# Edits to an antibody Fv against a DUF5655 domain-containing protein

Target, a DUF5655 domain-containing protein from Bacteroidota: MDYIAENPRIAHFFAGKSDITKSLFNHFIAEYYKIGHLHLVPTKTMIALATTGDDGPRIAWVSQLGKNFVHVVFPFRQLYPDNLCFTKMGQVPGSNQYNHHFRMYNPEDVNAEVKKFMKLAYKELG

Starting Fv, numbered sequentially along each chain: VH: QVKLVESGGGVVQPGRSLRLSCEASGFTFSKYAMHWVRQAPGKGLEWVAVITRDGEVTYYADSVKGRFTISRDNSKNTVFMQMDSLRAEDTAVYYCHRLNFSNGGQPAYWGQGTLVTVSS VL: DIQMTQSPSTLSASVGDRVTITCRASQFIDDYLAWYQQKPGKAPKLLIYKASNLASGVPSRFSGSGSETHFTLTISSLQPDDVATYYCQELLPVPYTFGQGTKVEIK

This is the structural model for those sequences.
């Protein structure tokens, strides 16, 4: 499925991006749709993944589209420090938001551990 | 082989400070969060604090928040805990602890512990 | 913070008995639950990880089950070497809360 073509509002984020990066994005969204429905909401610099509509809770952010990767941030309200899948974890200053960063280079990077956190974000943030 | 060695325990009066160290070897230290766990004499285990692999985020049990500071130096494979405003209830053996959710097993490595006694 | 309620606090049984210890989480932790055995003067030893996986070198009489919020540790046939205190620990979000412990004794 081509979620970029089906969502014209996010198309500008993909201007000049490789077919590899577009394919990774589409794969990530396809895997997320197996968990539940999402709204792909453009912001100034990022693509928000929201439930229950464009104004609904944000469960993840596509924060960077690289040369050959997609960078995803999960804005959990709890810290999950012992994991294999997150490249870093940071606290938003003055808040209980802990941003967990996932960088996807291959479709296989969306593995069982990542899928558990995708489900957790959907359940706990959605 | 994974090895964790705690040091810096001792006897101090209430209101004083101590600094604990834990030297790690046998693994790539900078890839793992590090934890402190304590056990008061005759009591159960109590998780105390964690620092993320790059040192960017810390989290504390409510019982020590504001008094204890966890830190790390990845170039020296060492995690620290600065314990300020010590109280009698902080008396415990303090363990350095590493966890791993790997597919091949879940080794939970513990140091030998270092005893902190807070008494007047 | 998540609460971990372990029961019973003390358990006395005969050699050969089936022993069951329970642990209840106050919120969802999936299967991120570990069981430890601790003997006096020693650091805890991992028995079970991810709720049901036996750690290396642990006798097969130990088993774990459960998910979400309710978990059990079972010793199918209690042996003298199993006299110890047992702890559960949640390992999904911080704080990584321990249960209060179950002391297992032989009658």
């Amino acid at each position: 499925m081509d979620y970029i073509a089906e969502n014209p509002r996010i198309a500008h984020f993909f201007a000049g991006k490789s077919d590899i990066t577009k394919s990774l994005f589409n794969h990530f969204i396809a895997e997320y749709y197996k968990i539940g429905h999402l709204h792909l909401v453009p912001t100034k610099t990022m693509i928000a993944l929201a439930t229950t509509g464009d104004d609904g809770p944000r469960i993840a952010w596509v924060s960077q589209l690289g040369k050959n990767f997609v960078h995803v941030v999960f804005p959990f309200r709890q810290l999950y420090p012992d994991n294999l899948c997150f490249t870093k974890m940071g606290q938003v200053p003055g808040s209980n938001q802990y941003n967990h960063h996932f960088r996807m280079y291959n479709p296989e990077d969306v593995n069982a551990e990542v899928k558990k956190f995708m489900k957790l974000a959907y359940k706990e943030l959605g | 082989q994974v090895k964790l060695v705690e040091s810096g325990g001792g006897v101090v009066q209430p209101g004083r400070s101590l600094r604990l160290s834990c030297e790690a070897s046998g693994f790539t230290f900078s890839k793992y969060a590090m934890h402190w766990v304590r056990q008061a004499p005759g009591k159960g285990l109590e998780w105390v604090a964690v620092i993320t692999r790059d040192g960017e985020v810390t989290y504390y049990a409510d019982s020590v928040k504001g008094r204890f500071t966890i830190s790390r130096d990845n170039s020296k494979n060492t995690v620290f805990m600065q314990m300020d405003s010590l109280r009698a209830e902080d008396t415990a053996v303090y363990y350095c602890h590493r966890l791993n959710f790997s597919n091949g097993g879940q080794p939970a490595y513990w140091g030998q512990g270092t005893l902190v006694t807070v008494s007047s | 913070d998540i609460q971990m309620t372990q029961s019973p606090s003390t358990l006395s049984a005969s050699v050969g008995d089936r022993v069951t210890i329970t642990c209840r989480a106050s919120q969802f932790i999936d299967d991120y639950l570990a069981w430890y055995q601790q003997k006096p003067g020693k650091a805890p030893k991992l028995l079970i990880y991810k709720a049901s996986n036996l750690a290396s070198g642990v006798p097969s009489r130990f088993s774990g089950s459960g998910s979400e919020t309710h978990f059990t540790l079972t010793i199918s046939s209690l042996q003298p070497d199993d006299v110890a205190t047992y702890y559960c620990q949640e390992l999904l979000p911080v704080p990584y809360t321990f249960g209060q412990g179950t002391k297992v004794e032989i009658k």

All structures and binding effects described here were computed, and none was measured.

1. Heavy Val57→Phe (CDR-H2) was paired with heavy Ala108→Ser (CDR-H3). Val57 rested against target Leu79, Gly90 and Tyr98, while Ala108 made no stable contact. The predicted effect was strongly negative, and the starting design remained the parent. No reliable binding pose emerged. An aromatic ring may have been too large for the space that valine filled, although the two edits were not separated.

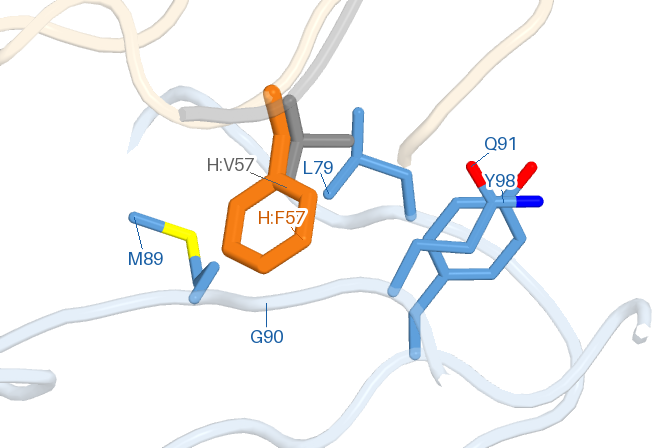
Heavy Val57→Phe on the parent's pose near target Leu79, Gly90 and Tyr98, with the old side chain gray, the new one orange and target residues blue. Here and below, any dashes link polar atoms that lie close in one sampled model; the text counts only contacts that most of the models share.

2. Heavy Ala33→Ser (CDR-H1) and heavy Phe101→Glu (CDR-H3) replaced residues lying against target Pro81 and Asp82, respectively. The pair had a large negative predicted effect and was dropped. The model could not place the variant with confidence. Glutamate beside Asp82 would bring two negative charges together, and serine may have suited the nonpolar proline ring less well than alanine.

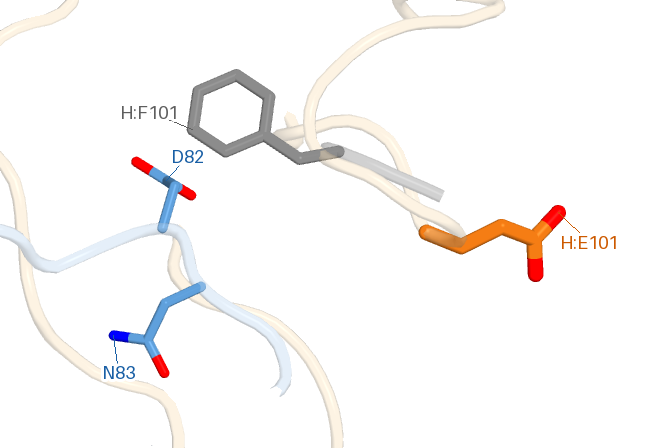
Heavy Phe101→Glu on the parent's pose, with target Asp82 and Asn83.

3. Heavy Val57→Ile was combined with light Leu92→Asp (CDR-L3). Valine touched target Leu79, Gly90 and Tyr98, and leucine touched target Tyr80 and Leu120. The predicted effect was neutral, so the parent was kept. Ile57 held the same contacts and added target Met89, whereas Asp92 only grazed Tyr80. Heavy Tyr59 lost its packing on target Tyr98, and light Asp30 and Asp31 lost their salt bridges to target Lys116. Position 57 apparently tolerated a slightly larger aliphatic group, though gains and losses may have cancelled.

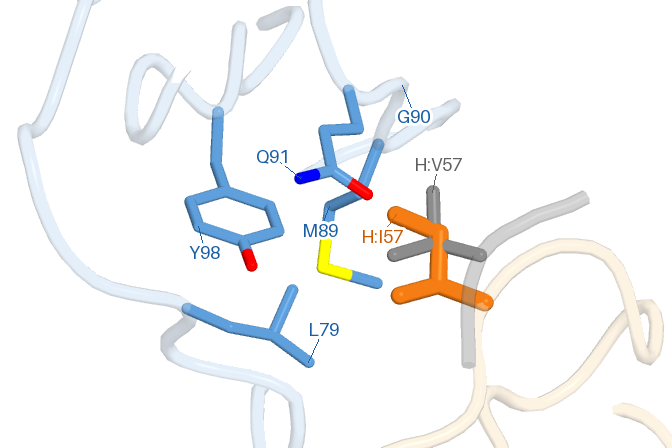
Heavy Val57→Ile, with target Leu79, Met89, Gly90 and Tyr98.

4. Heavy His35→Leu (CDR-H1) and light Asp30→Thr (CDR-L1) changed a hydrogen-bond partner of target Asp82 and a salt-bridge partner of target Lys116. The predicted effect was sharply negative, and both edits were discarded. No dependable pose was found. Leucine cannot hydrogen-bond to a carboxylate through its side chain, which may have mattered more, since variant 3 had lost the Asp30 bridge without a net penalty.

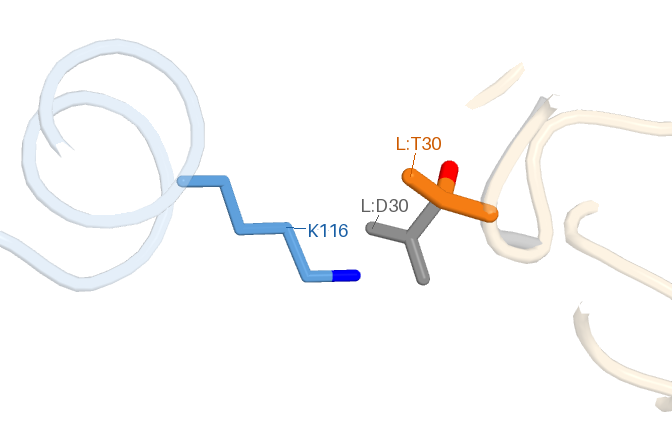
Light Asp30→Thr on the parent's pose, with target Lys116.

5. Both edits lay in CDR-H3: heavy Leu99→Ala and heavy Ser102→Asp. Leu99 packed against target Asp82, and Ser102 brushed target Leu84. With a strongly negative predicted effect, the variant was set aside. Its position on the target was uncertain. Alanine probably left a gap, while aspartate added a larger, negative group near target Asp82 and Glu113.

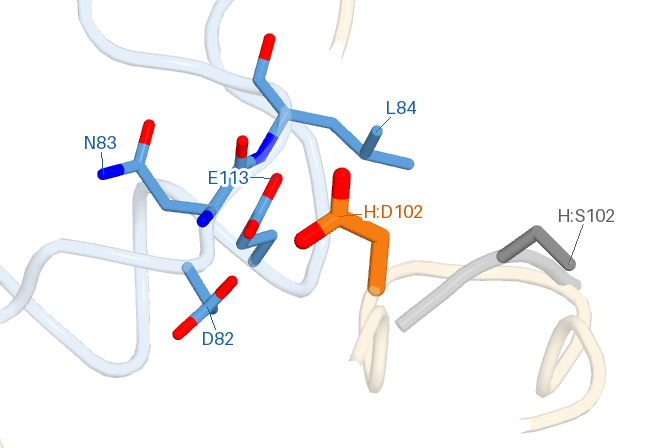
Heavy Ser102→Asp on the parent's pose, with target Asp82, Leu84 and Glu113.

6. In CDR-H2, heavy Asp54→Arg and heavy Glu56→Asp altered residues in marginal contact with target Lys88 and Met89, respectively. The predicted effect was again strongly negative, and the parent stood. The variant had no trustworthy pose. Arginine could have been repelled by Lys88, but such faint original contacts did not explain so large a loss.

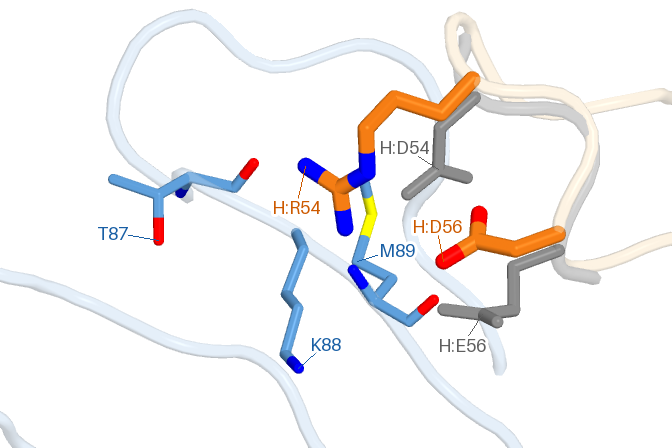
Heavy Glu56→Asp and Asp54→Arg on the parent's pose, with target Thr87, Lys88 and Met89.

7. Heavy Phe101→Ile was tested with light Tyr32→Glu (CDR-L1). The phenylalanine lay against target Asp82 and the tyrosine against target Lys116. The predicted effect was positive, and this variant became the parent. Glu32 formed a salt bridge with Lys116, while Ile101 had no persistent contact and light Tyr96 stopped packing on Asp82. Pairing the lysine with an opposite charge was the likeliest source of the gain, though neither edit was tested alone.

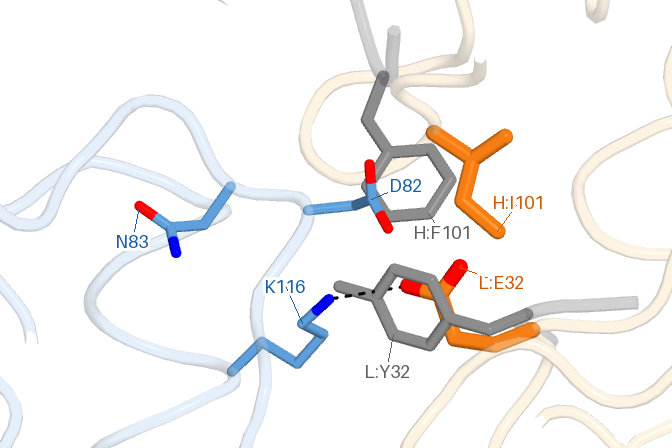
Heavy Phe101→Ile and light Tyr32→Glu, with target Asp82, Asn83 and Lys116.

8. Heavy Arg53→Tyr and heavy Val57→Thr both fell in CDR-H2. Arg53 hydrogen-bonded to target Asn83 and to the backbone of Asn83 and Phe86, and Val57 covered target Leu79, Gly90 and Tyr98. A large negative effect was predicted, and neither edit was retained. Tyr53 bonded instead to the target Thr87 backbone and leaned on Met89. Thr57 kept Leu79 and Tyr98 and bonded to the Met89 backbone, while heavy Thr52 lost Leu79. The new bonds seemingly did not replace arginine's hold on the loop, to which it could donate several hydrogen bonds at once.

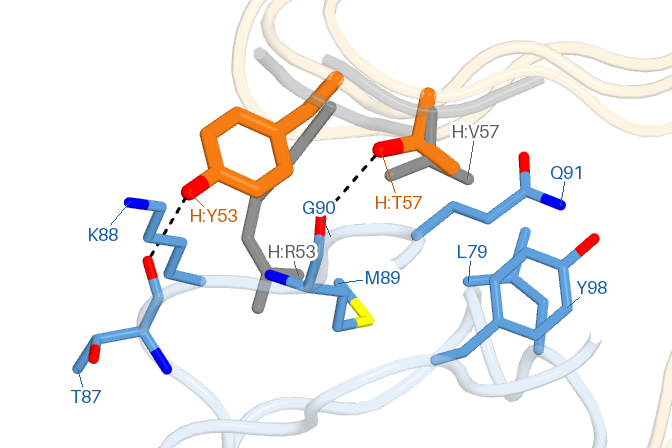
Heavy Val57→Thr and Arg53→Tyr, with target Leu79, Thr87, Met89 and Tyr98.

9. Heavy Ser102→Asn accompanied light Glu32→Ser. Ser102 lightly touched target Leu84, and Glu32 was salt-bridged to target Lys116. The predicted effect proved strongly negative, leaving the parent unchanged. No confident placement was obtained. Serine at light 32 could not supply the charge pair, and asparagine may have crowded heavy position 102.

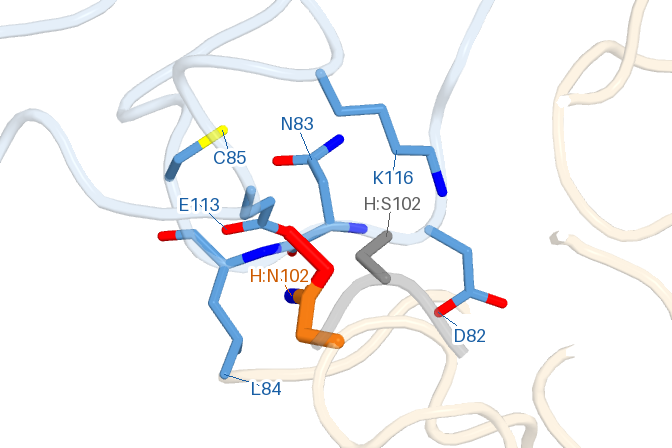
Heavy Ser102→Asn, with target Asp82, Leu84, Glu113 and Lys116.

10. Light Gln27→Phe (CDR-L1) and light Leu92→Trp replaced a residue that skimmed target Gln78 and one that packed against target Tyr80 and Leu120. The predicted effect was negative by a wide margin, and the variant was rejected. The Fv shifted on the target, and neither ring found a lasting contact. Light Tyr96 lost target Pro81, and light Phe28 lost target Lys123. The added bulk may not have fitted the original orientation.

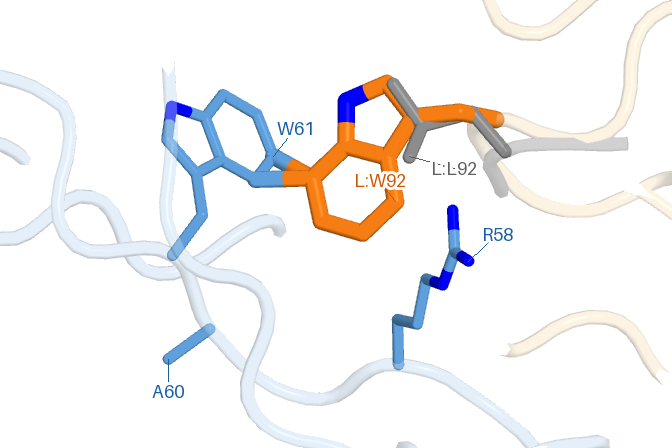
Light Leu92→Trp, with the parent laid onto the variant's pose near target Arg58, Ala60 and Trp61.

11. Heavy Ser102→Asn was next paired with light Pro93→Glu (CDR-L3). The serine just reached target Leu84, and the proline sat against target Gln78 and Tyr80. This combination had a strongly negative predicted effect and was not kept. The pose was unresolved. Asn102 was shared with variant 9, which cast suspicion on it without clearing Glu93.

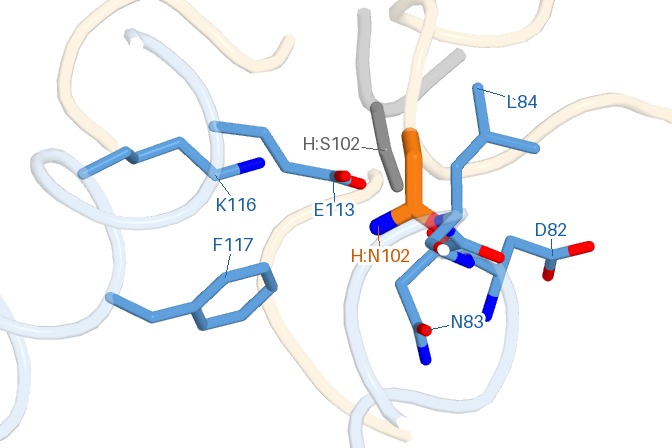
Heavy Ser102→Asn on the parent's pose, with target Asp82, Leu84, Glu113 and Phe117.

12. Heavy Gly104→Arg (CDR-H3) was combined with light Pro93→Arg. Gly104 had no regular contact, whereas Pro93 touched target Gln78 and Tyr80. A positive effect was predicted, and the variant replaced the parent. Arg93 packed against Gln78 and hydrogen-bonded to it, while Arg104 had no steady partner. Heavy Tyr32 gained target Leu84, light Tyr96 regained its packing on target Asp82, and light Phe28 lost target Lys123. The bond to Gln78 may have helped, as may a better fit around the target loop.

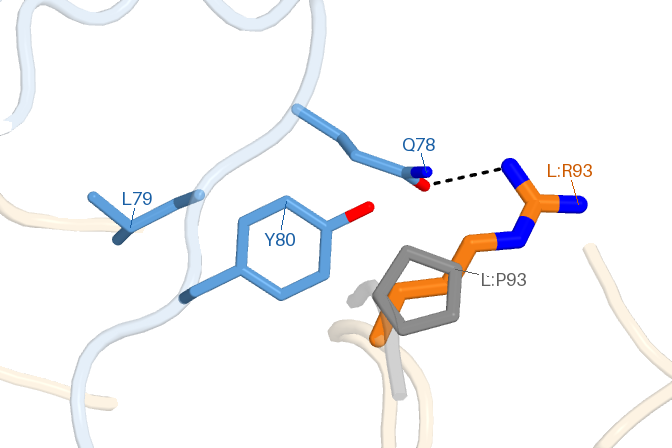
Light Pro93→Arg, with target Gln78, Leu79 and Tyr80.

13. The edits were heavy His35→Arg and heavy Ser102→Leu. His35 hydrogen-bonded to and packed against target Asp82. In this parent, Ser102 hydrogen-bonded to target Glu113 and the Leu84 backbone. The predicted effect was strongly negative, so neither was carried forward. Arg35 formed a salt bridge with Asp82, but Leu102 merely rested on Glu113. Light Arg93 lost its bond to target Gln78, and light Tyr96 its packing on Asp82. The new charge pair apparently could not offset the loss of serine's hydroxyl, or arginine was itself too large.

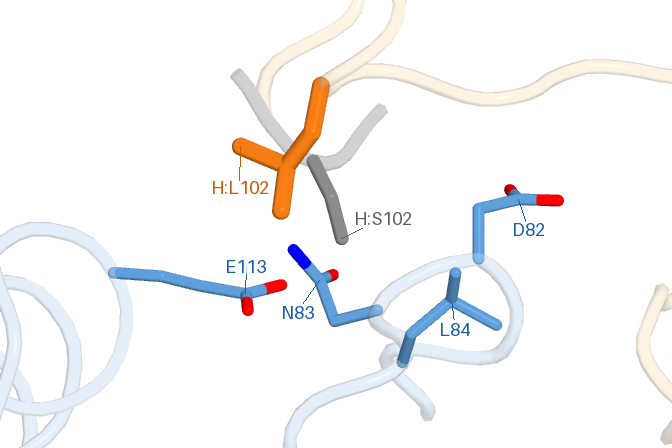
Heavy Ser102→Leu, with target Asp82, Leu84 and Glu113.

14. Heavy Ala33→Gln came with heavy Tyr59→Val (CDR-H2). Ala33 lay against target Pro81, and Tyr59 only fringed target Leu79 and Tyr98. The predicted effect was negative, and the parent was retained. Gln33 kept its packing and bonded to the Pro81 backbone, Val59 packed on Leu79 and Tyr98, and light Val94 regained a backbone bond with Leu79. However, heavy Tyr32 lost target Leu84 and heavy Thr52 lost Leu79. The new contacts may have displaced more useful ones.

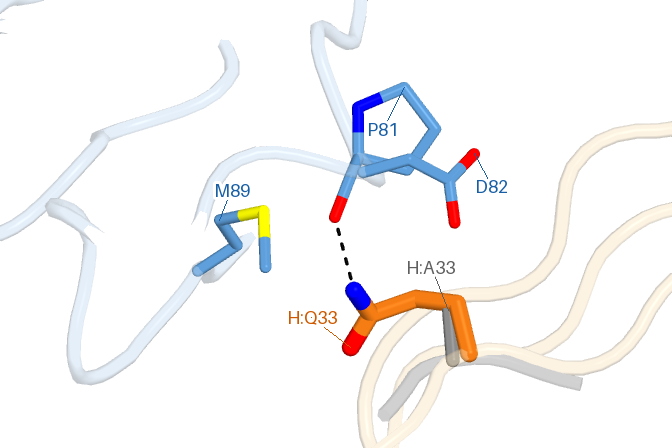
Heavy Ala33→Gln, with target Pro81, Asp82 and Met89.

15. Heavy Glu56→Gly was paired with light Leu92→Ser. Glu56 barely reached target Met89, and Leu92 by now only grazed target Tyr80. The predicted effect was positive, making this variant the parent. Gly56 lay loosely by target Met89 and Gly90, and Ser92 by Gln78 and Tyr80. Heavy Asp54 gained packing on target Lys88, while light Arg93 lost its bond to Gln78. These contacts explained little, although trimming two underused side chains may have let the loops settle.

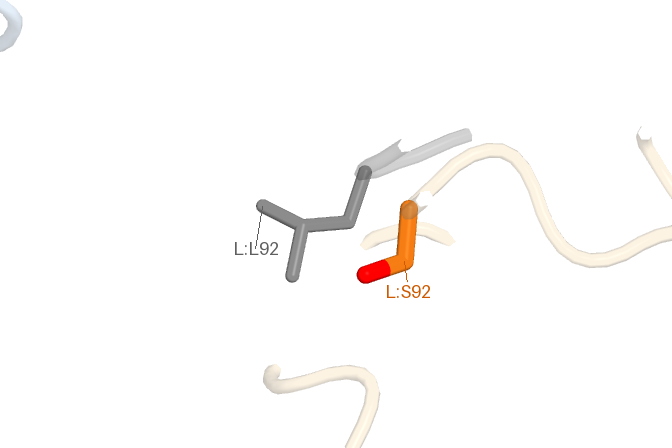
Light Leu92→Ser, with no target residue close enough to be drawn.

16. Heavy Asp54→Asn and light Tyr96→Ala (CDR-L3) changed a residue packed against target Lys88 and one hydrogen-bonded to target Asp82. The predicted effect was strongly negative, and the edits were abandoned. Asn54 still touched Lys88, but Ala96 had no stable contact and the pose moved. Heavy Arg53 lost target Thr87, and heavy Ile101 and Ser102 lost their bonds to the backbones of Asp82 and Leu84. Removing the tyrosine probably loosened the hold on this loop, though the lost charge beside Lys88 may have contributed.

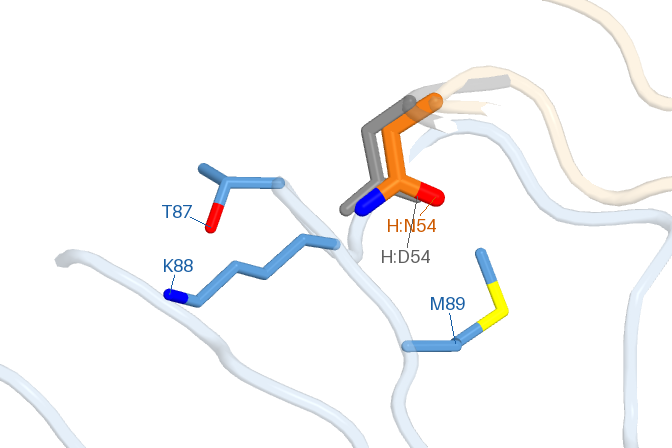
Heavy Asp54→Asn, with target Thr87, Lys88 and Met89.

The best design overall was variant 15, with a confidently modelled interface and predicted binding far better than at the start. It carried heavy Glu56→Gly, Phe101→Ile and Gly104→Arg, and light Tyr32→Glu, Leu92→Ser and Pro93→Arg.

Final Fv: VH: QVKLVESGGGVVQPGRSLRLSCEASGFTFSKYAMHWVRQAPGKGLEWVAVITRDGGVTYYADSVKGRFTISRDNSKNTVFMQMDSLRAEDTAVYYCHRLNISNRGQPAYWGQGTLVTVSS VL: DIQMTQSPSTLSASVGDRVTITCRASQFIDDELAWYQQKPGKAPKLLIYKASNLASGVPSRFSGSGSETHFTLTISSLQPDDVATYYCQELSRVPYTFGQGTKVEIK

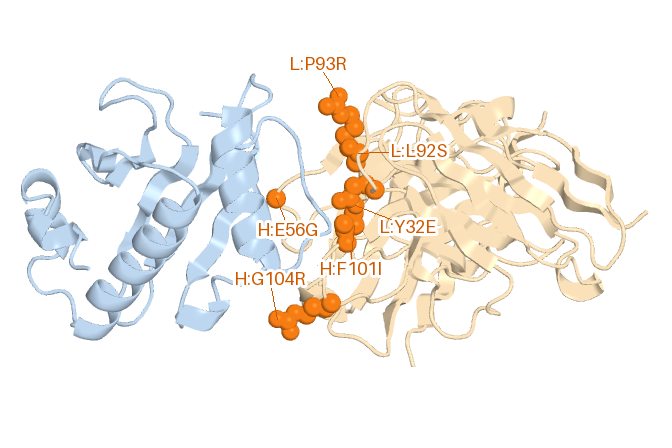
The final complex, with the target pale blue, the binder pale orange and side chains that differ from the start as orange spheres.

Because edits came in pairs, the preferences at single positions were inferences. The predictions favored a close hold on the target loop around Pro81 and Asp82. Heavy His35 and light Tyr96 supplied hydrogen bonds to Asp82, and heavy Leu99 and Ile101 packed against it, with Ile101 adding a backbone bond. Compact nonpolar residues (heavy Ala33, heavy Val50 and light Val94) surrounded Pro81. Heavy Arg53 bonded to the target Leu84 and Phe86 backbones, and the small hydroxyl side chain of heavy Ser102 suited Leu84 and Glu113. On either side, the models favored valine or isoleucine at heavy 57 against target Leu79 and Tyr98, and an acidic residue at light 32 opposite target Lys116. Small residues sufficed at heavy 56 and light 92.

The predictions argued against removing the hydrogen-bond partners of Asp82, placing acidic side chains near it, or reversing the charge beside Lys88. They also disfavored replacing heavy Arg53, enlarging heavy Ser102, and introducing bulky aromatic rings at heavy 57 or light 92.